Designing a minibinder against holo-[acyl-carrier-protein] synthase

Our target is holo-[acyl-carrier-protein] synthase from Pleomorphochaeta sp.

Target sequence: MNKIGVDIVNIERISKLNDYAIKRLFNKVEVDKANSITNEKSRVEFLAGRFAAKEALAKALGVGFTKLIPSEIVITNLDSGQPEIKIEGKTLDAYPNLEMQVSISHDYPCAVAVVLVEDLNGKS

Starting binder: GKSSLLDALAASGLLTKSVVTAFLKAPLELVKQLFGENSPAYKKLKKEGKKPVAKAKTPEEMKEAMEEIAEYFVKFLKENGKEVSGIDFSDSS

In silico complex, binder last:
């Protein structure tokens, strides 16, 4: 059974996050990439897309961020520009056999993410 | 309840045609990743998803467009062999 999650995030909400919130919500890889983006609008849009993707995954799994640790959900881009979503750490221990696809789009003032997830551990 | 995210966006003045267009782009790209841009699923979603976007004028029509696009997305995934749940527009944050 594939589960679908969708989230739509107001980009301005991300611009209001302090440094501690950023470090709790995003993986170091994502923070380092965000810090390399010199245009502030582009940087905030980048983070908003990642956050929307993490929320979409949580919705797809029907859980909150008590079972999914947001900084252990890592979105990167393939060479094609296509986003990729993976999990690590304790989150991976809890969900060891997920296959996930993600798409992210932006149009100010919102970021949109769609996640398709399948648990391969004998549930489908 | 089940559309509380869309209601919140509409109430905030954020549920615009450009946001609905951005929403359509995400399912389209995911279908392209799964089945290719020449697939029936991609072509159908692109064709049918554009209709509600083009006609929506009011915030309520934008909400309806989002819901209609979501229904097409689920339908065309199912038609192409994906057993999927529906889409939940609840506001989780």
């Amino acid at each position: 059974m594939n589960k679908i999650g969708v989230d739509i995030v107001n980009i301005e909400r991300i611009s209001k996050l302090n440094d501690y919130a950023i470090k709790r919500l995003f993986n170091k890889v994502e923070v380092d990439k965000a810090n390399s983006i010199t245009n502030e609008k582009s940087r905030v849009e980048f983070l908003a897309g990642r956050f929307a993707a993490k929320e979409a995954l949580a919705k797809a799994l029907g859980v909150g961020f008590t079972k999914l640790i947001p900084s252990e959900i890592v979105i990167t881009n393939l060479d094609s520009g296509q986003p990729e979503i993976k999990i690590e750490g304790k989150t991976l221990d809890a969900y060891p056999n997920l296959e996930m696809q993600v798409s992210i789009s932006h149009d100010y003032p919102c970021a949109v993410a769609v996640v398709l997830v399948e648990d391969l551990n004998g549930k489908s | 309840g089940k559309s509380s995210l869309l209601d919140a966006l509409a109430a905030s003045g954020l549920l615009t045609k450009s946001v609905v267009t951005a929403f359509l782009k995400a399912p389209l790209e995911l279908v392209k990743q799964l089945f290719g841009e020449n697939s029936p699923a991609y072509k159908k979603l692109k064709k049918e998803g554009k209709k509600p976007v083009a006609k929506a004028k009011t915030p309520e029509e934008m909400k309806e467009a989002m819901e209609e696009i979501a229904e097409y997305f689920v339908k065309f995934l199912k038609e192409n062999g994906k057993e999927v749940s529906g889409i939940d527009f609840s506001d989780s944050s």

Every structure and binding outcome here is a computational estimate, and none has been measured.

We begin with the starting binder as the template and make S18Y, Q33F and F73W. S18 rests on target D107, Q33 on target Q82, and F73 on target I4 and V114. The calculation strongly disfavors this mutant. No reliable pose emerges, so we can only suspect that three larger aromatic side chains crowd the interface.

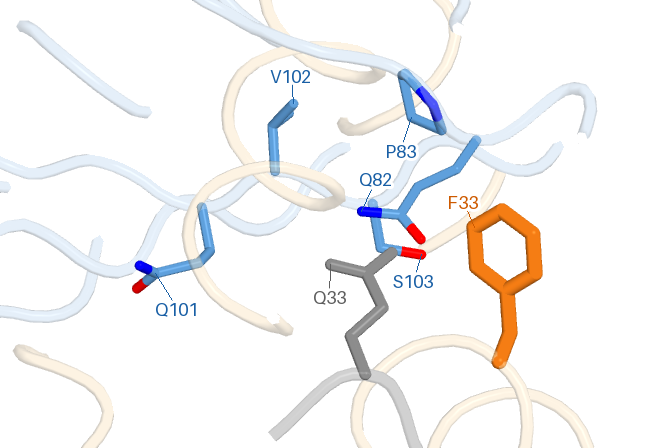
Q33F laid onto the earlier pose near target Q82, Q101 and S103, with the old side chain gray, the new one orange and target residues blue. The close-ups each come from a single predicted structure, whose polar contacts are dashed; the text goes by what most predictions agree on, which may be fewer bonds.

Next come D7S, L14K and E83D. Binder D7 has no steady contact, L14 lies against target N10 and P109, and E83 pairs its backbone with target N2. The result is a large predicted loss. K14 only grazes N10, and although D83 keeps its pairing, neighboring S85 loses its own. Putting a charge in place of leucine's packing may contribute.

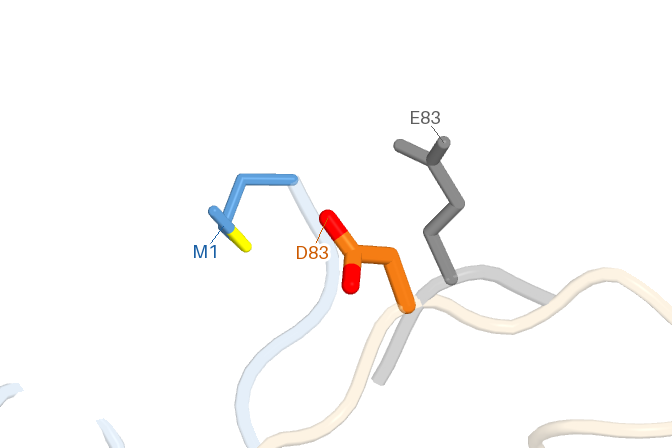
E83D beside target M1.

Now take F73M and S92Y. F73 covers target I4 and V114, while S92 hydrogen-bonds to target E55 and leans on K59. This pair is disfavored by the calculation. Methionine keeps both partners, but tyrosine loses the hydrogen bond and hardly reaches K59, a plausible source of the cost.

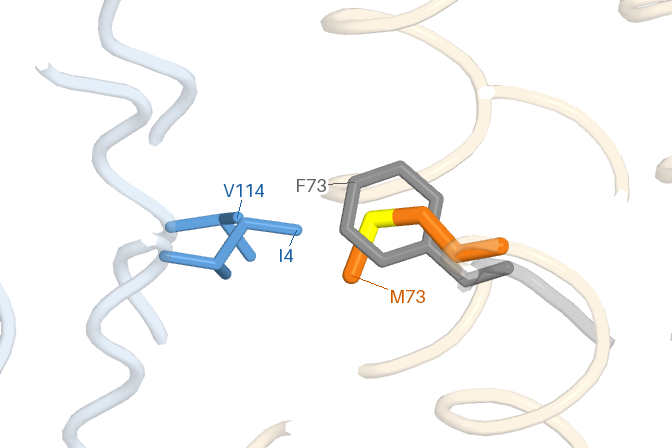
F73M with target I4 and V114.

A26V and S85T each add a branch near a backbone hydrogen bond. A26 bonds to target S103 and touches V114, and S85 pairs with target N2. We get a large predicted loss, with no trustworthy pose. Perhaps there is little room where the chains approach so closely.

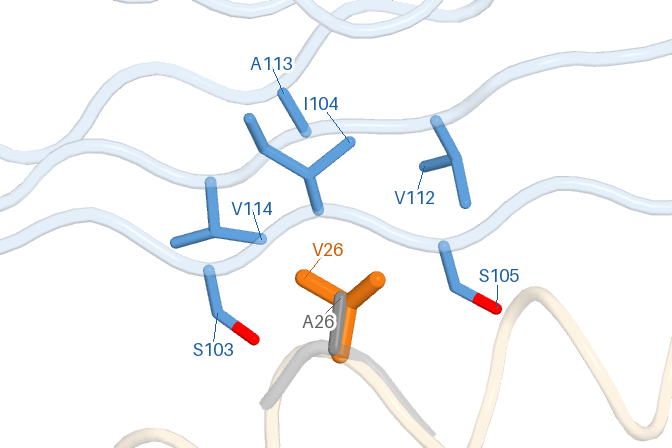
A26V near target S103, V112 and V114.

S18F and F23L both alter the second helix, where S18 meets target D107 and F23 covers target V6 and V112. The mutant is heavily disfavored by the calculation, and its placement is uncertain. A ring at position 18 may fit poorly, or leucine may underfill the hydrophobic site.

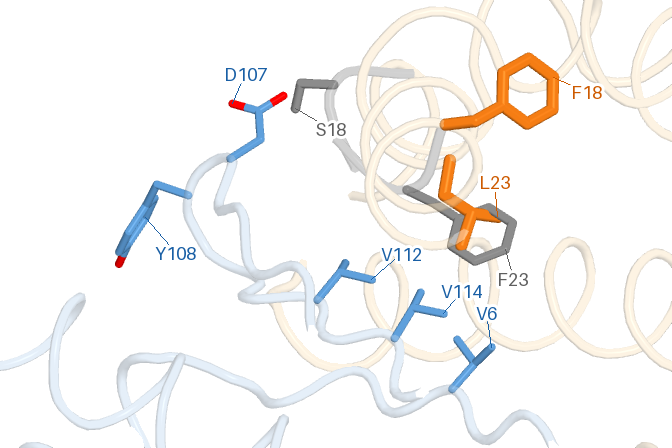
F23L and S18F with target V6, D107, Y108 and V112.

Consider P27F, K82Y and S92L. P27 touches target V114, K82 barely reaches target N2, and S92 bonds to target E55. Here we see a predicted gain, and this mutant becomes the template. F27 spans target V6 and V114, Y82 settles against N2, and L92 contacts target E55, A58, K59 and F65. Broader packing probably helps, though we cannot divide the credit.

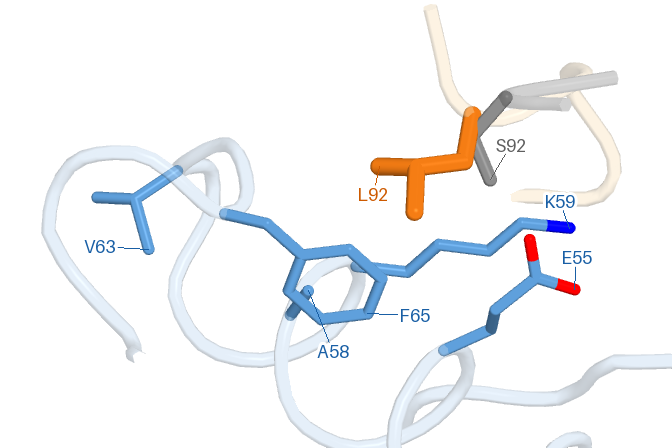
S92L among target E55, A58, K59 and F65.

On that template we try F89M and L92S. F89 sits on target V6, and L92 holds the patch just described. The calculation favors the pair, so we carry it forward. M89 stays on V6, and S92 recovers its hydrogen bond to E55. Leucine's extra packing is evidently dispensable, and the flexible methionine may let this loop sit better.

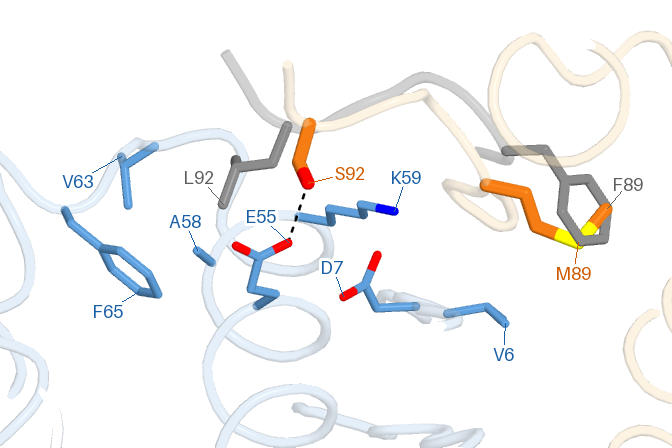
L92S and F89M with target V6, E55, K59 and F65.

We turn to G1S, F73L and E83D. G1 has no lasting contact, F73 touches target I4, and E83 lies on target M1 and bonds to N2. A large predicted loss follows. L73 leaves the target, while D83 shifts toward target K3 and I4. Either lost hydrophobic cover or a displaced loop could be responsible.

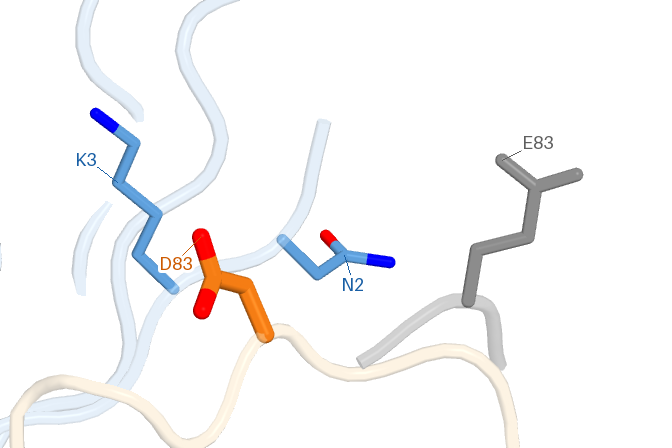
E83D near target N2 and K3, with the old binder laid onto the new pose.

The next mutant combines F23L, Q33L and V84F. F23 now covers target V6 and I8, Q33 touches target Q82 and bonds to the V102 backbone, and V84 meets target I4. Together they are strongly disfavored by the calculation. L23 touches only target V112, L33 loses the hydrogen bond, and F84 adds target N2. F23L has now appeared in two large predicted losses, suggesting that the ring matters.

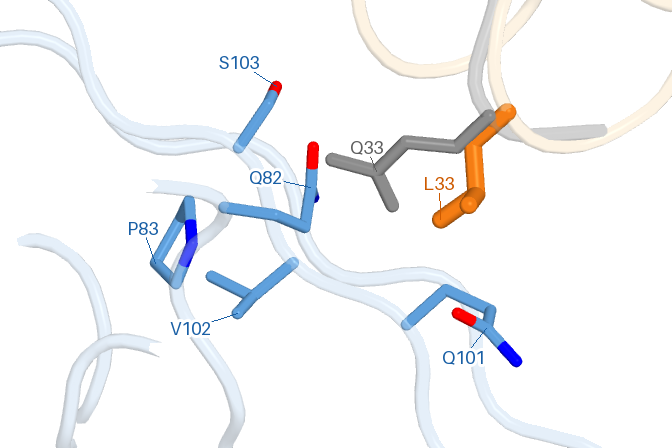
Q33L near target Q82, Q101 and V102.

With E29D and G86E, we change one residue that rests on target S103 and another whose backbone pairs with target I4. Predicted binding is about the same, and the template stays. Both contacts fade, while binder S85 gains a hydrogen bond to the target N2 backbone, which may compensate.

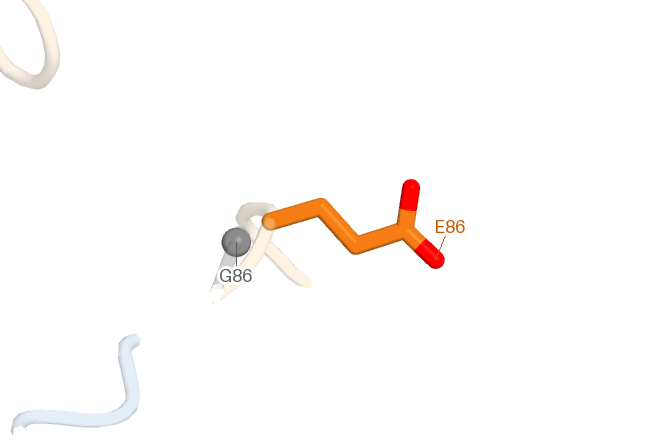
G86E, with no target residue close enough to be drawn.

Now we make Q33G, E83I and D88I. Q33 engages target Q82 and V102, E83 pairs with target N2, and D88 pairs with target I4 and V6. This gives a predicted loss. Both isoleucines preserve the backbone bonds, but G33 loses its hydrogen bond, and binder G86 and F27 give up contacts with target I4 and V6, respectively. Glycine may also loosen the second helix.

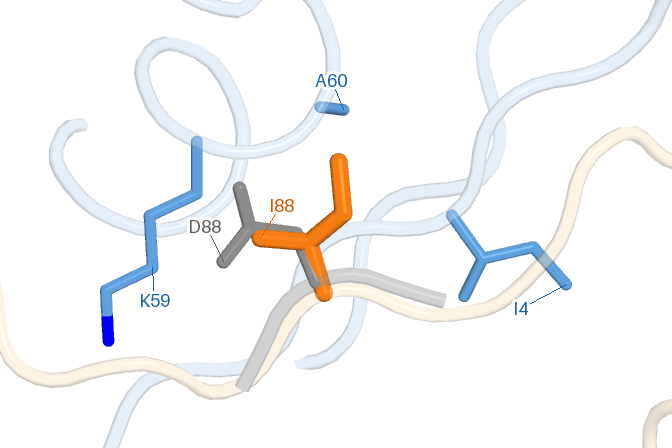
D88I with target I4, K59 and A60.

V19L and Q33L replace a valine on target I8 and C110 and the glutamine bonded to target V102. The calculation is essentially indifferent, so we keep the template. L19 makes a backbone hydrogen bond to target D107, and L33 lies against target Q82 and Q101. Glutamine's hydrogen bond therefore looks replaceable, at least in this combination.

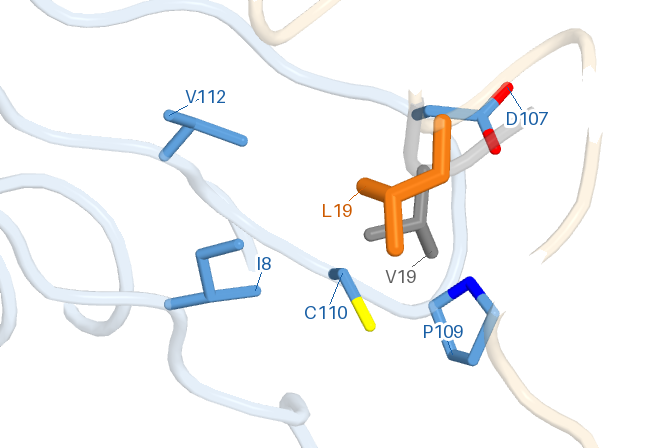
V19L near target I8, D107 and C110.

Then we have A10E, I87V and M89F. A10 makes no steady contact, I87 covers target I4 and V6, and M89 touches V6. The calculation disfavors them. E10 stays clear of the target, V87 keeps both partners, and F89 comes away from V6. That fits a preference for methionine at 89, without isolating it.

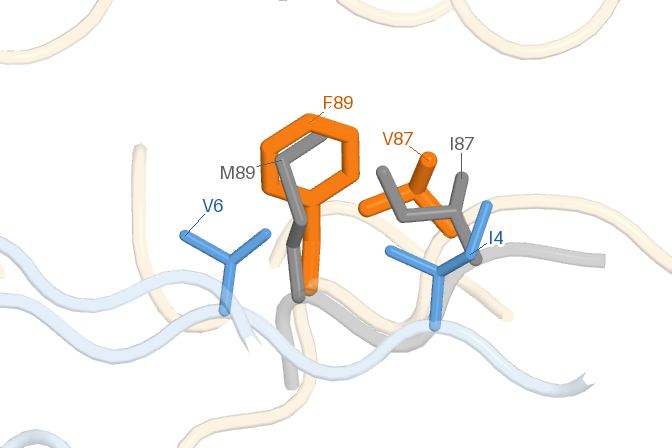
I87V and M89F with target I4 and V6.

S4A and T16I alter two binder residues with no steady hold on the target. There is no appreciable predicted change, and neither is kept. The new side chains also stay out of contact. Binder L5 and L9 leave target I8 while L15 and T21 find target P109 and D107, possibly an even trade.

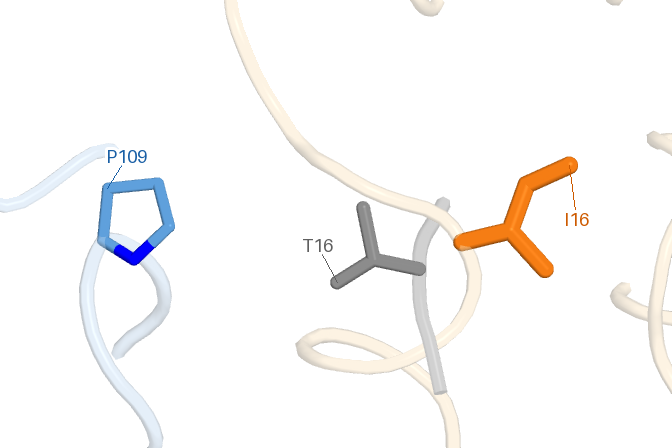
T16I near target P109.

Take K25Q, F27L and L30F. K25 brushes target S105, F27 spans target V6 and V114, and L30 contacts target Q101, V102 and V114. The predicted loss is large. Q25 still only brushes S105, and F30 adds target S103 and L116, but L27 no longer reaches V6. The larger residue at 30 may displace the helix, since binder A22, F23 and L34 also lose contacts.

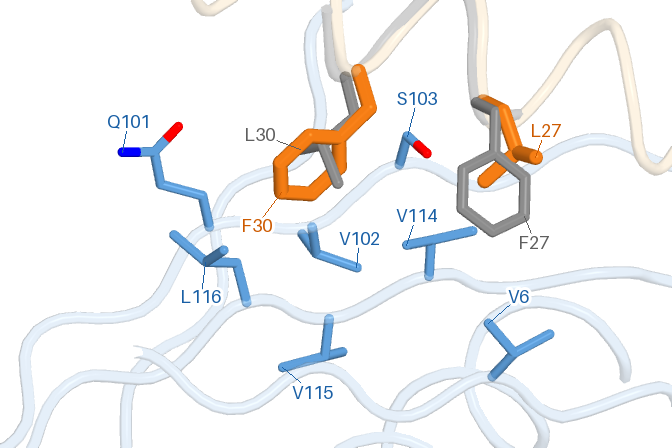
L30F and F27L with target V6, Q101, V114 and L116.

A22R, L77E and I87A touch three regions. A22 bonds through its backbone to target S105 and meets H106, L77 skims target I4 and L116, and I87 covers target I4 and V6. The calculation weighs heavily against this mutant and finds no dependable pose. Crowding at 22, a charge among hydrophobic residues at 77, or lost packing at 87 could each explain it.

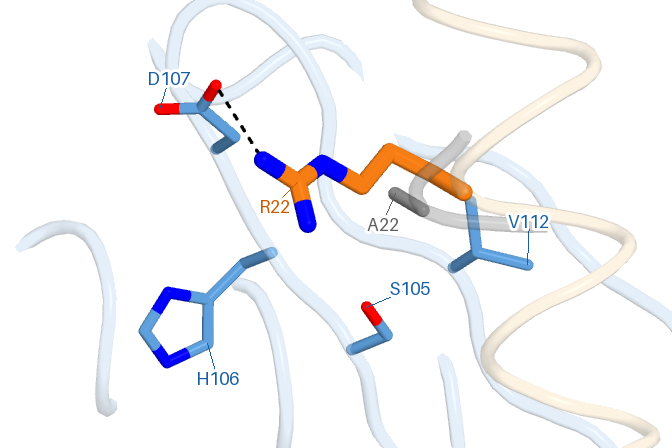
A22R near target S105, H106 and D107.

The best design overall is the template carrying P27F, K82Y and F89M, with serine restored at 92. It is favored over the start by the calculation, and its interface is confidently modelled.

Final binder: GKSSLLDALAASGLLTKSVVTAFLKAFLELVKQLFGENSPAYKKLKKEGKKPVAKAKTPEEMKEAMEEIAEYFVKFLKENGYEVSGIDMSDSS

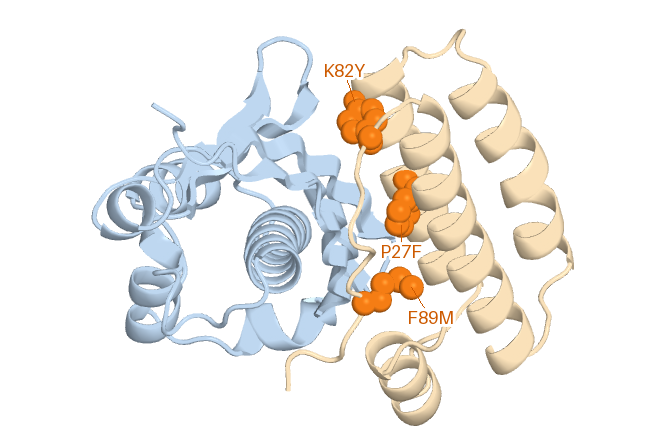
The final complex, with the target pale blue, the binder pale orange and side chains that differ from the start as orange spheres.

So what does this target want? The predictions favor hydrophobic cover over its strand residues I4, V6, I8 and V114. The binder supplies it with phenylalanines at 23, 27 and 73, leucine at 30, isoleucine at 87 and methionine at 89, while L14 covers target P109. They favor small residues at binder positions 18, 22 and 26, where the helix runs close to target S103 through D107. They also favor a loop from 83 to 88 that pairs its backbone with target N2, I4 and V6, followed by a serine at 92 that can bond to target E55.

Because the changes came in groups, the cautions are inferences. The predictions argue against enlarging those small residues or L30, shrinking the phenylalanines, putting a charge at 14 or 77, and using aspartate at 83. Touching more of the target does not by itself bring a predicted gain.